Mutating a helical minibinder against an LTXXQ motif family protein

A tyrosine near the C-terminus of the target, an LTXXQ motif family protein from Nitrobacteraceae, stood out in a site otherwise rich in arginines and aliphatic side chains. The starting binder had 72 residues and three helices. All structures, and every call on whether a mutation helped, hurt or left binding alone, came from computation rather than measurement.

Target sequence: MRKTPILLTTAVLLIGTALTGSAGARDRSDRPELTASQMTDQAAARAAQLKADLRLTPEQDKNWPAFEAAVVETWKNQAEQRLAWRNAHAKQPDNVDLIDGMRKEADEQIDRSNAQKKLADAAQPLYNSLDDPQKRRFAAALYRRD

Starting binder, the first parent sequence: SPSISPEEMLLRVIDVVIAAENGELSNDETFDALTGAYWLLQEYGTDEQVSAFRDVLNEFLDQLDAEEAADA

The two are predicted to dock like this:
Amino acid sequence: MRKTPILLTTAVLLIGTALTGSAGARDRSDRPELTASQMTDQAAARAAQLKADLRLTPEQDKNWPAFEAAVVETWKNQAEQRLAWRNAHAKQPDNVDLIDGMRKEADEQIDRSNAQKKLADAAQPLYNSLDDPQKRRFAAALYRRD
Amino acid sequence: SPSISPEEMLLRVIDVVIAAENGELSNDETFDALTGAYWLLQEYGTDEQVSAFRDVLNEFLDQLDAEEAADA
């Protein structure tokens, strides 16, 4: 039985538009490198969008700053890691030391796991204060893809 | 980390969202597809596209809220 009616058609159109725009900007290796400040600003804007969706009460808002600091750092670090990957791959594809690359990837996985635990610790008080509708929006924003 | 291009990931999400529109997916599966698409749009979309998709996602979450309230 259908549970999500006409809005999914809109979602398909929006995704299709993003694919069209991506095809028009297909030379991603030529994009200007973002600064650490610009990556932080993008992560902060994403966090502000989540805060707006949660519509926190004043009591819940007391838990926001600790979570915000952790999630902004998390999303900034993810953006930095993706940029570093692209730069290494684009600049020297023939010079990859396989074993060194395996070690670097393992170290990055450890760092990501530790950051994830830090984020969970910072998020716990906020999450505990949320009602079920707020928890759904929180989960949607923190969905990890890949 | 990712083994496929963002464009390929978005194409896969389109197929899943079409299946959801046809009534073939659970709410959980639809949630996963929409949040994955939202994440990718934050990486590759314009601010206007991200804002519009956020509205779509929030409308779906409002439907879930209403279903849960009705079941309570």
């Amino acid at each position: 039985m259908r549970k999500t009616p006409i809005l999914l058609t809109t979602a398909v159109l929006l995704i299709g538009t993003a694919l069209t725009g991506s095809a028009g900007a297909r030379d991603r290796s030529d994009r200007p490198e973002l600064t650490a400040s610009q990556m932080t600003d993008q992560a902060a804007a994403r966090a502000a969008q989540l805060k707006a969706d949660l519509r926190l009460t004043p009591e819940q808002d007391k838990n926001w700053p600790a979570f915000e600091a952790a999630v902004v750092e998390t999303w900034k670090n993810q953006a930095e890691q993706r940029l570093a990957w692209r730069n290494a791959h684009a600049k020297q594809p023939d010079n990859v030391d396989l074993i060194d690359g395996m070690r670097k990837e393992a170290d990055e996985q450890i760092d990501r796991s530790n950051a994830q635990k830090k984020l969970a610790d910072a998020a716990q008080p906020l999450y505990n204060s949320l009602d079920d509708p707020q928890k759904r929006r929180f989960a949607a924003a923190l969905y990890r893809r890949d | 980390s990712p083994s496929i291009s963002p464009e390929e990931m978005l194409l896969r999400v389109i197929d899943v969202v079409i299946a959801a529109e046809n009534g073939e997916l659970s709410n959980d599966e639809t949630f996963d597809a929409l949040t994955g698409a939202y994440w990718l749009l934050q990486e590759y979309g314009t601010d206007e596209q991200v804002s519009a998709f956020r509205d779509v996602l929030n409308e779906f979450l409002d439907q879930l809220d209403a279903e849960e309230a009705a079941d309570a």

The first mutant was Asp32Ser/Leu34Ile/Glu43Pro/Leu64Phe. In binder helix 2, Asp32 had grazed target Tyr143 and Arg145, Leu34 had rested on target Leu8, and Glu43 had formed a salt bridge with target Arg82; Leu64 in helix 3 had met target Arg136. The mutant ranked far worse, and no reliable complex emerged. Proline may have disrupted helix 2 while removing a charge pair, though its effect was not isolated.

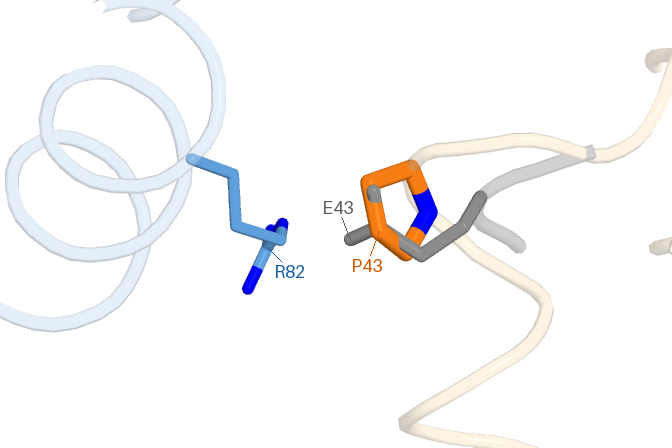
Glu43Pro overlaid on the parent pose near target Arg82, with the old side chain gray, the new one orange and target residues blue. Throughout, dashed lines are the polar contacts of just the one model drawn; the discussion ignores those that don't recur across predictions.

Glu7Tyr/Val17Tyr changed helix 1, where Glu7 had touched target Leu19 and hydrogen-bonded to target Ser22, and Val17 had lain against target Leu8 and Val12. A weaker binder was expected. Tyr7 found no stable partner, Tyr17 met target Ala11, and the binder shifted, losing the hydrogen bond from its Glu21 to target Thr9. The rings may have been too bulky here.

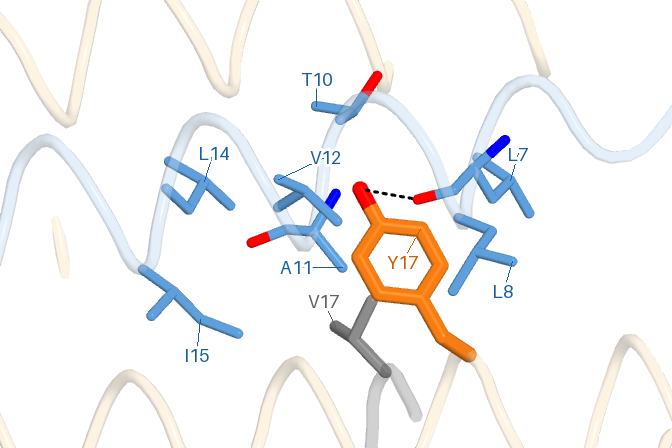
Val17Tyr among target Leu8, Ala11, Val12 and Ile15.

In helix 3, Arg54Lys/Phe60Tyr replaced an arginine that contacted target Gln49 and paired with target Asp53, and a phenylalanine lying on target Leu7. This mutant ranked worse. It could not be placed with confidence, so contacts did not reveal which mutation mattered.

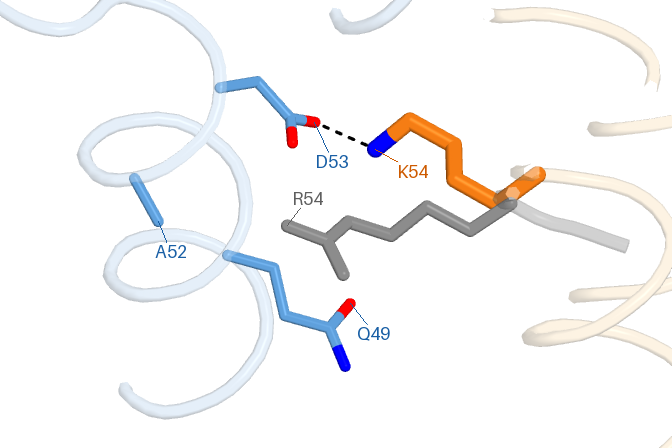
Arg54Lys with target Gln49, Ala52 and Asp53.

Gly36Ala/Trp39Gln altered two helix 2 residues that had only brushed target Tyr143, with Trp39 also skimming target Arg46. The mutant ranked better and became the parent sequence. Both new side chains settled against Tyr143, although contacts with target Leu7 and Leu8 were lost elsewhere. Alanine plausibly steadied the helix, and glutamine may have fitted where tryptophan could not.

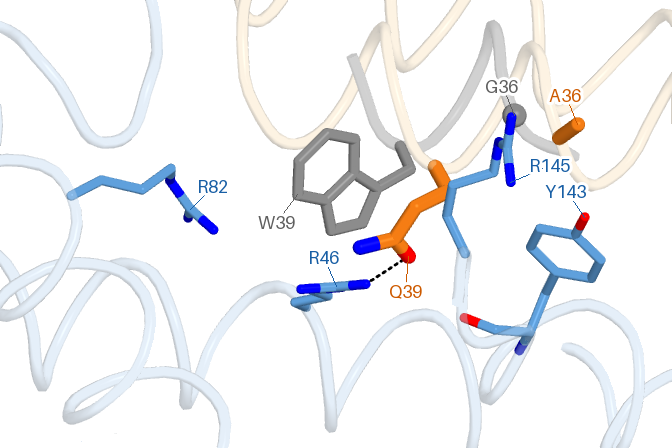
Gly36Ala and Trp39Gln near target Arg46, Arg82, Tyr143 and Arg145.

Next came Gln42Arg/Asp47Glu. Gln42 in helix 2 had leaned on target Arg46, while Asp47 in helix 3 had no lasting contact. By the model, binding became far less likely. Glu47 stayed unengaged, but Arg42 put a positive charge beside Arg46, making repulsion the probable cause.

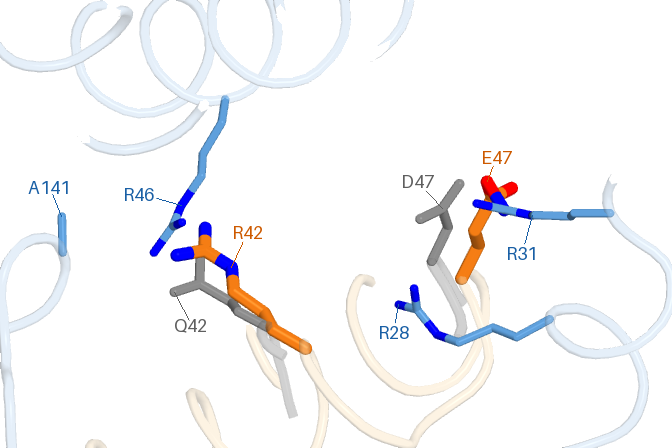
Gln42Arg and Asp47Glu with target Arg28, Arg31 and Arg46.

Val56Leu/Glu68Arg lay in helix 3, where Val56 had touched target Leu7 and Thr10, and Glu68 had paired with target Arg136 while sitting near target Asp132. The ranking was about the same, and the parent sequence was kept. Leu56 additionally reached target Ala11, whereas Arg68 faced Arg136 with a like charge. A gain and a loss may have cancelled.

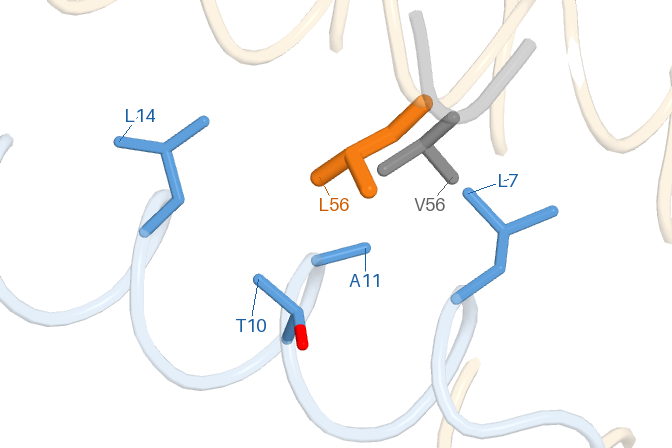
Val56Leu beside target Leu7, Thr10, Ala11 and Leu14.

Glu43Asp/Glu67Gln shortened the helix 2 acid resting against target Arg82 and neutralized a helix 3 residue with no steady partner. Expected to be a stronger binder, this mutant became the parent sequence. Asp43 made a salt bridge with Arg82 that the preceding parent lacked. The shorter side chain probably positioned its carboxylate better, though Gln67 could also have contributed.

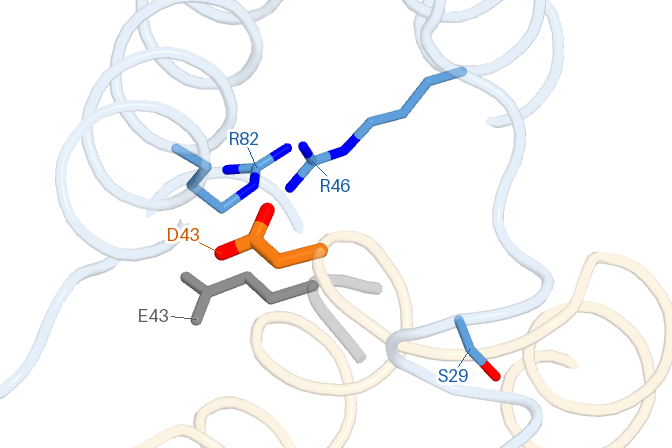
Glu43Asp with target Ser29, Arg46 and Arg82.

Ser3Asp/Thr35Ser/Gln42Asn/Glu59Arg spanned the binder. Ser3 in the N-terminal loop had been unengaged, while Thr35, Gln42 and Glu59 had touched target Ala140, Arg46 and Leu7, respectively. The mutant ranked better, and all four mutations were carried forward. Ser35 contacted both Ala140 and Tyr143 of the target, and Asn42 stayed on Arg46. Asp3 grazed target Arg28, Trp85 and Arg86, and Arg59 grazed target Thr9. The binder shifted, giving up contacts with target Leu19 while its Glu21 hydrogen-bonded to the Leu7 backbone. A closer fit of helix 2 around Tyr143 was one possible explanation.

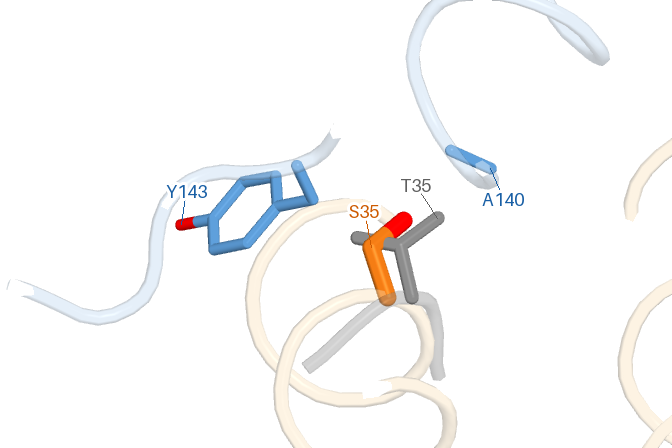
Thr35Ser beside target Ala140 and Tyr143.

Asp3Ser/Asn42Gln/Asp43Glu/Gln67Glu restored four starting residues. Asp3 had made only glancing contacts, Gln67 no steady ones, and Asn42 had touched target Arg46, while Asp43 by now formed salt bridges with target Arg46, Arg82 and Arg145. Predicted binding weakened. Ser3 and Glu67 were unengaged and Gln42 still met Arg46, but in the shifted complex Glu43 kept its salt bridge only to Arg145. This again suggested that aspartate suited the arginine cluster better.

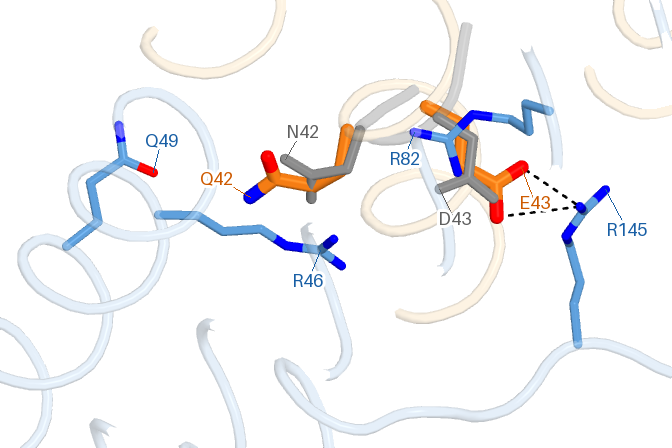
Asp43Glu and Asn42Gln with target Arg46, Gln49, Arg82 and Arg145.

Tyr44Ala/Val56Asn removed a helix 2 ring lying against target Arg82 and replaced a valine that now just skimmed target Thr10. It ranked worse. Asn56 gained a hydrogen bond to Thr10, but Ala44 lost touch with the target, the binder moved, and its Asp43 no longer paired with target Arg46. The tyrosine may have helped seat helix 2 against the arginines.

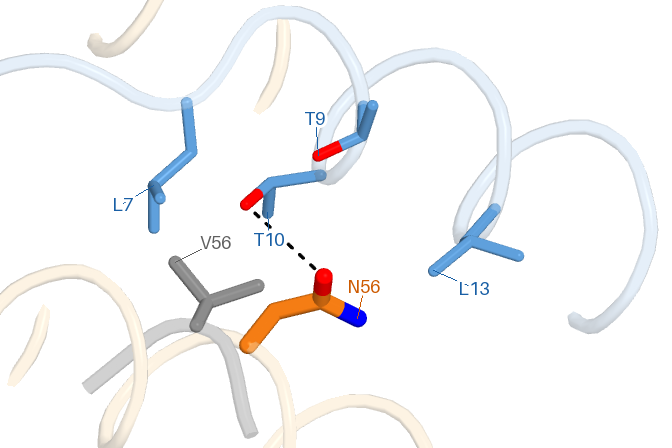
Val56Asn near target Leu7, Thr9, Thr10 and Leu13.

Before Glu21Asp/Phe31Glu, Glu21 in helix 1 had contacted target Ile6 and Leu7 and bonded to the latter's backbone, and Phe31 in helix 2 had covered target Ala139 and Ala140. The model found this mutant less likely to bind. Asp21 only brushed target Pro5 and Leu8, and Glu31 paired with target Arg136 as the binder shifted. The new salt bridge apparently did not make up for the shorter reach and lost nonpolar cover.

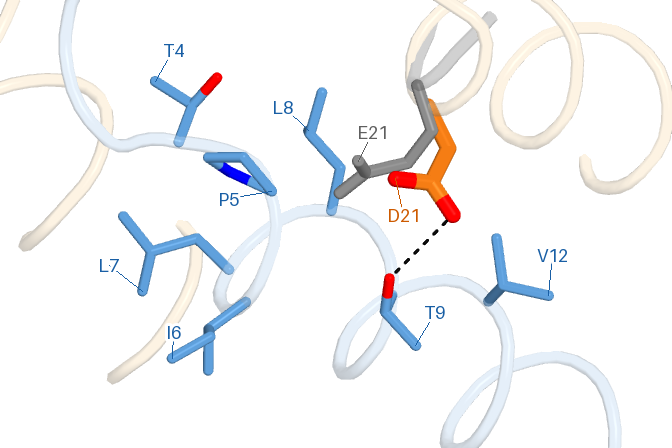
Glu21Asp alongside target Pro5, Ile6, Leu7 and Leu8.

Val56Asp/Leu57Gln made two helix 3 neighbors polar: Val56 had lightly touched target Thr10, and Leu57 had sat on target Ala140. The result was expected to be a weaker binder. Asp56 hydrogen-bonded to Thr10, but Gln57 scarcely reached Ala140, and binder Gln39 lost its hydrogen bonds to target Arg46 and the backbone of Ala140 and Ala141. Loosening that patch, or the cost of desolvating an aspartate, may have outweighed the new bonds.

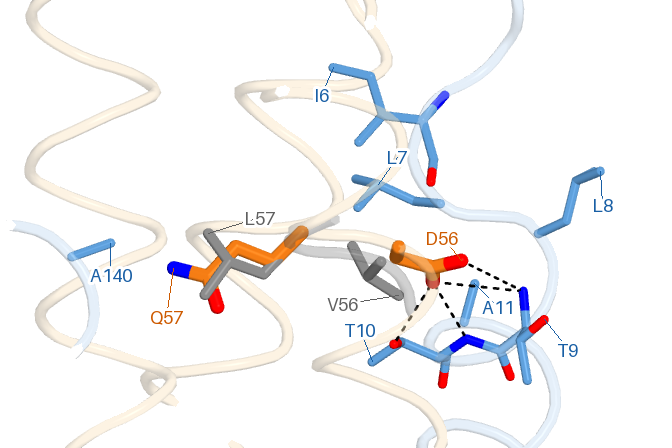
Val56Asp and Leu57Gln with target Ile6, Leu7, Thr10 and Ala140.

Val13Ala/Arg54Lys trimmed a helix 1 residue that grazed target Leu14 and revisited the partner of target Asp53. Predicted binding was essentially unchanged, so the parent sequence stayed. Ala13 met target Ile15 in a shifted complex, and Lys54 preserved the salt bridge. Lysine thus seemed tolerable, which cast some suspicion on Phe60Tyr in the earlier pairing, although the parent had since changed.

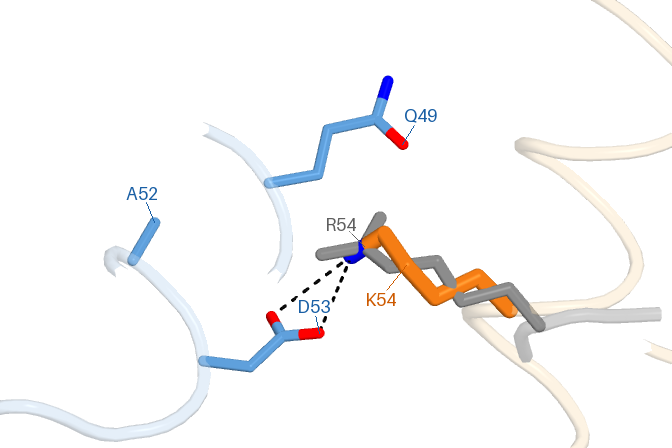
Arg54Lys near target Gln49, Ala52 and Asp53.

Gln39Phe/Asn42Ser returned to helix 2. Besides making its hydrogen bonds, Gln39 had nestled against target Tyr143 and Arg145, and Asn42 had rested on target Arg46. The mutant ranked far worse. Phe39 still touched Tyr143 and Arg145 but made no hydrogen bonds, Ser42 hardly reached Arg46, and the binder moved. Nonpolar contact alone seemed a poor substitute for the amides.

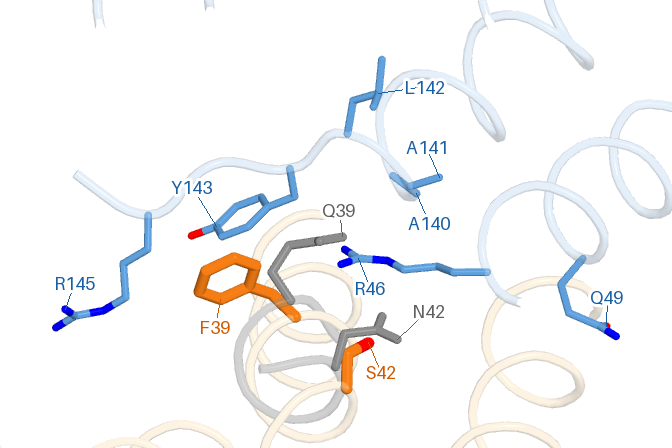
Gln39Phe and Asn42Ser among target Arg46, Ala140, Ala141, Tyr143 and Arg145.

Val17Leu/Gln39Arg/Leu64Val/Asp65Asn involved all three helices. Val17 had touched target Leu7, Gln39 had held the same network, Leu64 had met target Arg136, and Asp65 had lain on target Pro133 and paired with target Arg136 and Arg137. A far weaker binder was predicted, with no dependable binding arrangement. Adding a positive charge and removing a negative one against so many arginines was a plausible cause, though the mutations could not be separated.

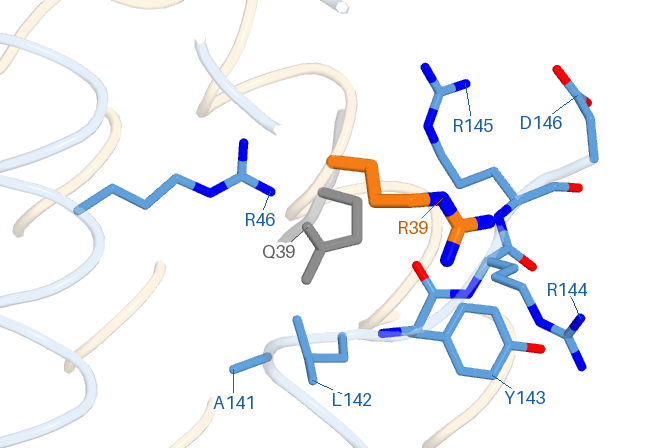
Gln39Arg overlaid on the parent pose near target Arg46, Tyr143, Arg144 and Arg145.

Pro2His/Gln63Glu changed a loop proline resting on target Trp85 and a helix 3 glutamine skimming target Pro5 and Ile6. It ranked about level with the parent sequence and was not adopted. The binder shifted, with His2 only brushing Trp85 and Glu63 brushing target Lys3. These peripheral contacts appeared to matter little.

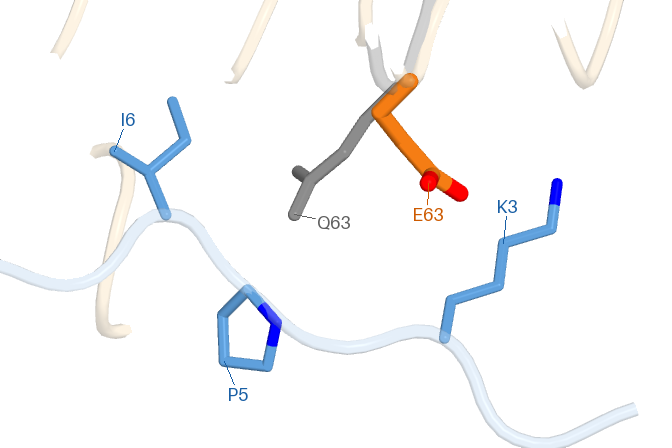
Gln63Glu with target Lys3, Pro5 and Ile6.

The best design overall carried Ser3Asp/Thr35Ser/Gly36Ala/Trp39Gln/Gln42Asn/Glu43Asp/Glu59Arg/Glu67Gln. It ranked far better than the starting binder, and its interface was predicted with confidence.

Final sequence: SPDISPEEMLLRVIDVVIAAENGELSNDETFDALSAAYQLLNDYGTDEQVSAFRDVLNRFLDQLDAQEAADA

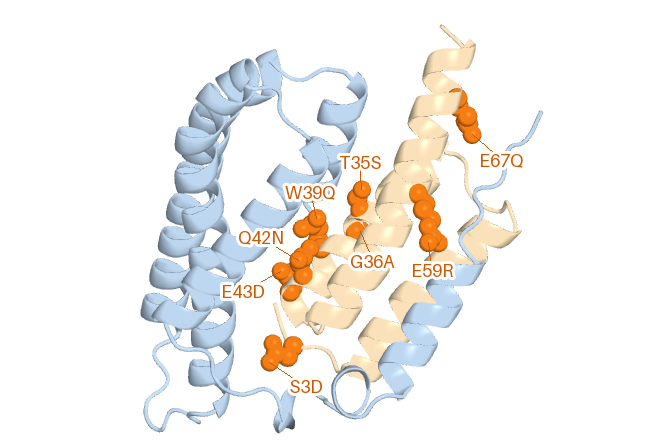
The whole final complex, with the target pale blue, the binder pale orange and side chains that differ from the start as orange spheres.

The predictions favored a binder whose helix 2 fitted closely around target Tyr143 and the nearby arginines. On the binder, that meant small side chains at 35 and 36, glutamine at 39 to hydrogen-bond with target Arg46 and the Ala140 and Ala141 backbone, a neutral amide at 42, and aspartate at 43 among target Arg46, Arg82 and Arg145. Large hydrophobic or aromatic side chains completed the patch, with binder Phe31 and Leu57 over target Ala140 and binder Tyr44 against target Arg82. In helix 3, the favored design kept a positive residue at 54 for target Asp53, and acids at 62 and 65 facing target Arg136 and Arg137.

The predictions disfavored mutants with proline inside helix 2, arginine at 39 or 42, an aromatic ring at 39, or tyrosines at 7 and 17. They also went against mutants that gained polar contacts elsewhere while losing those of binder Gln39 or Asp43. Because mutations always came in groups, each single-position preference remained an inference.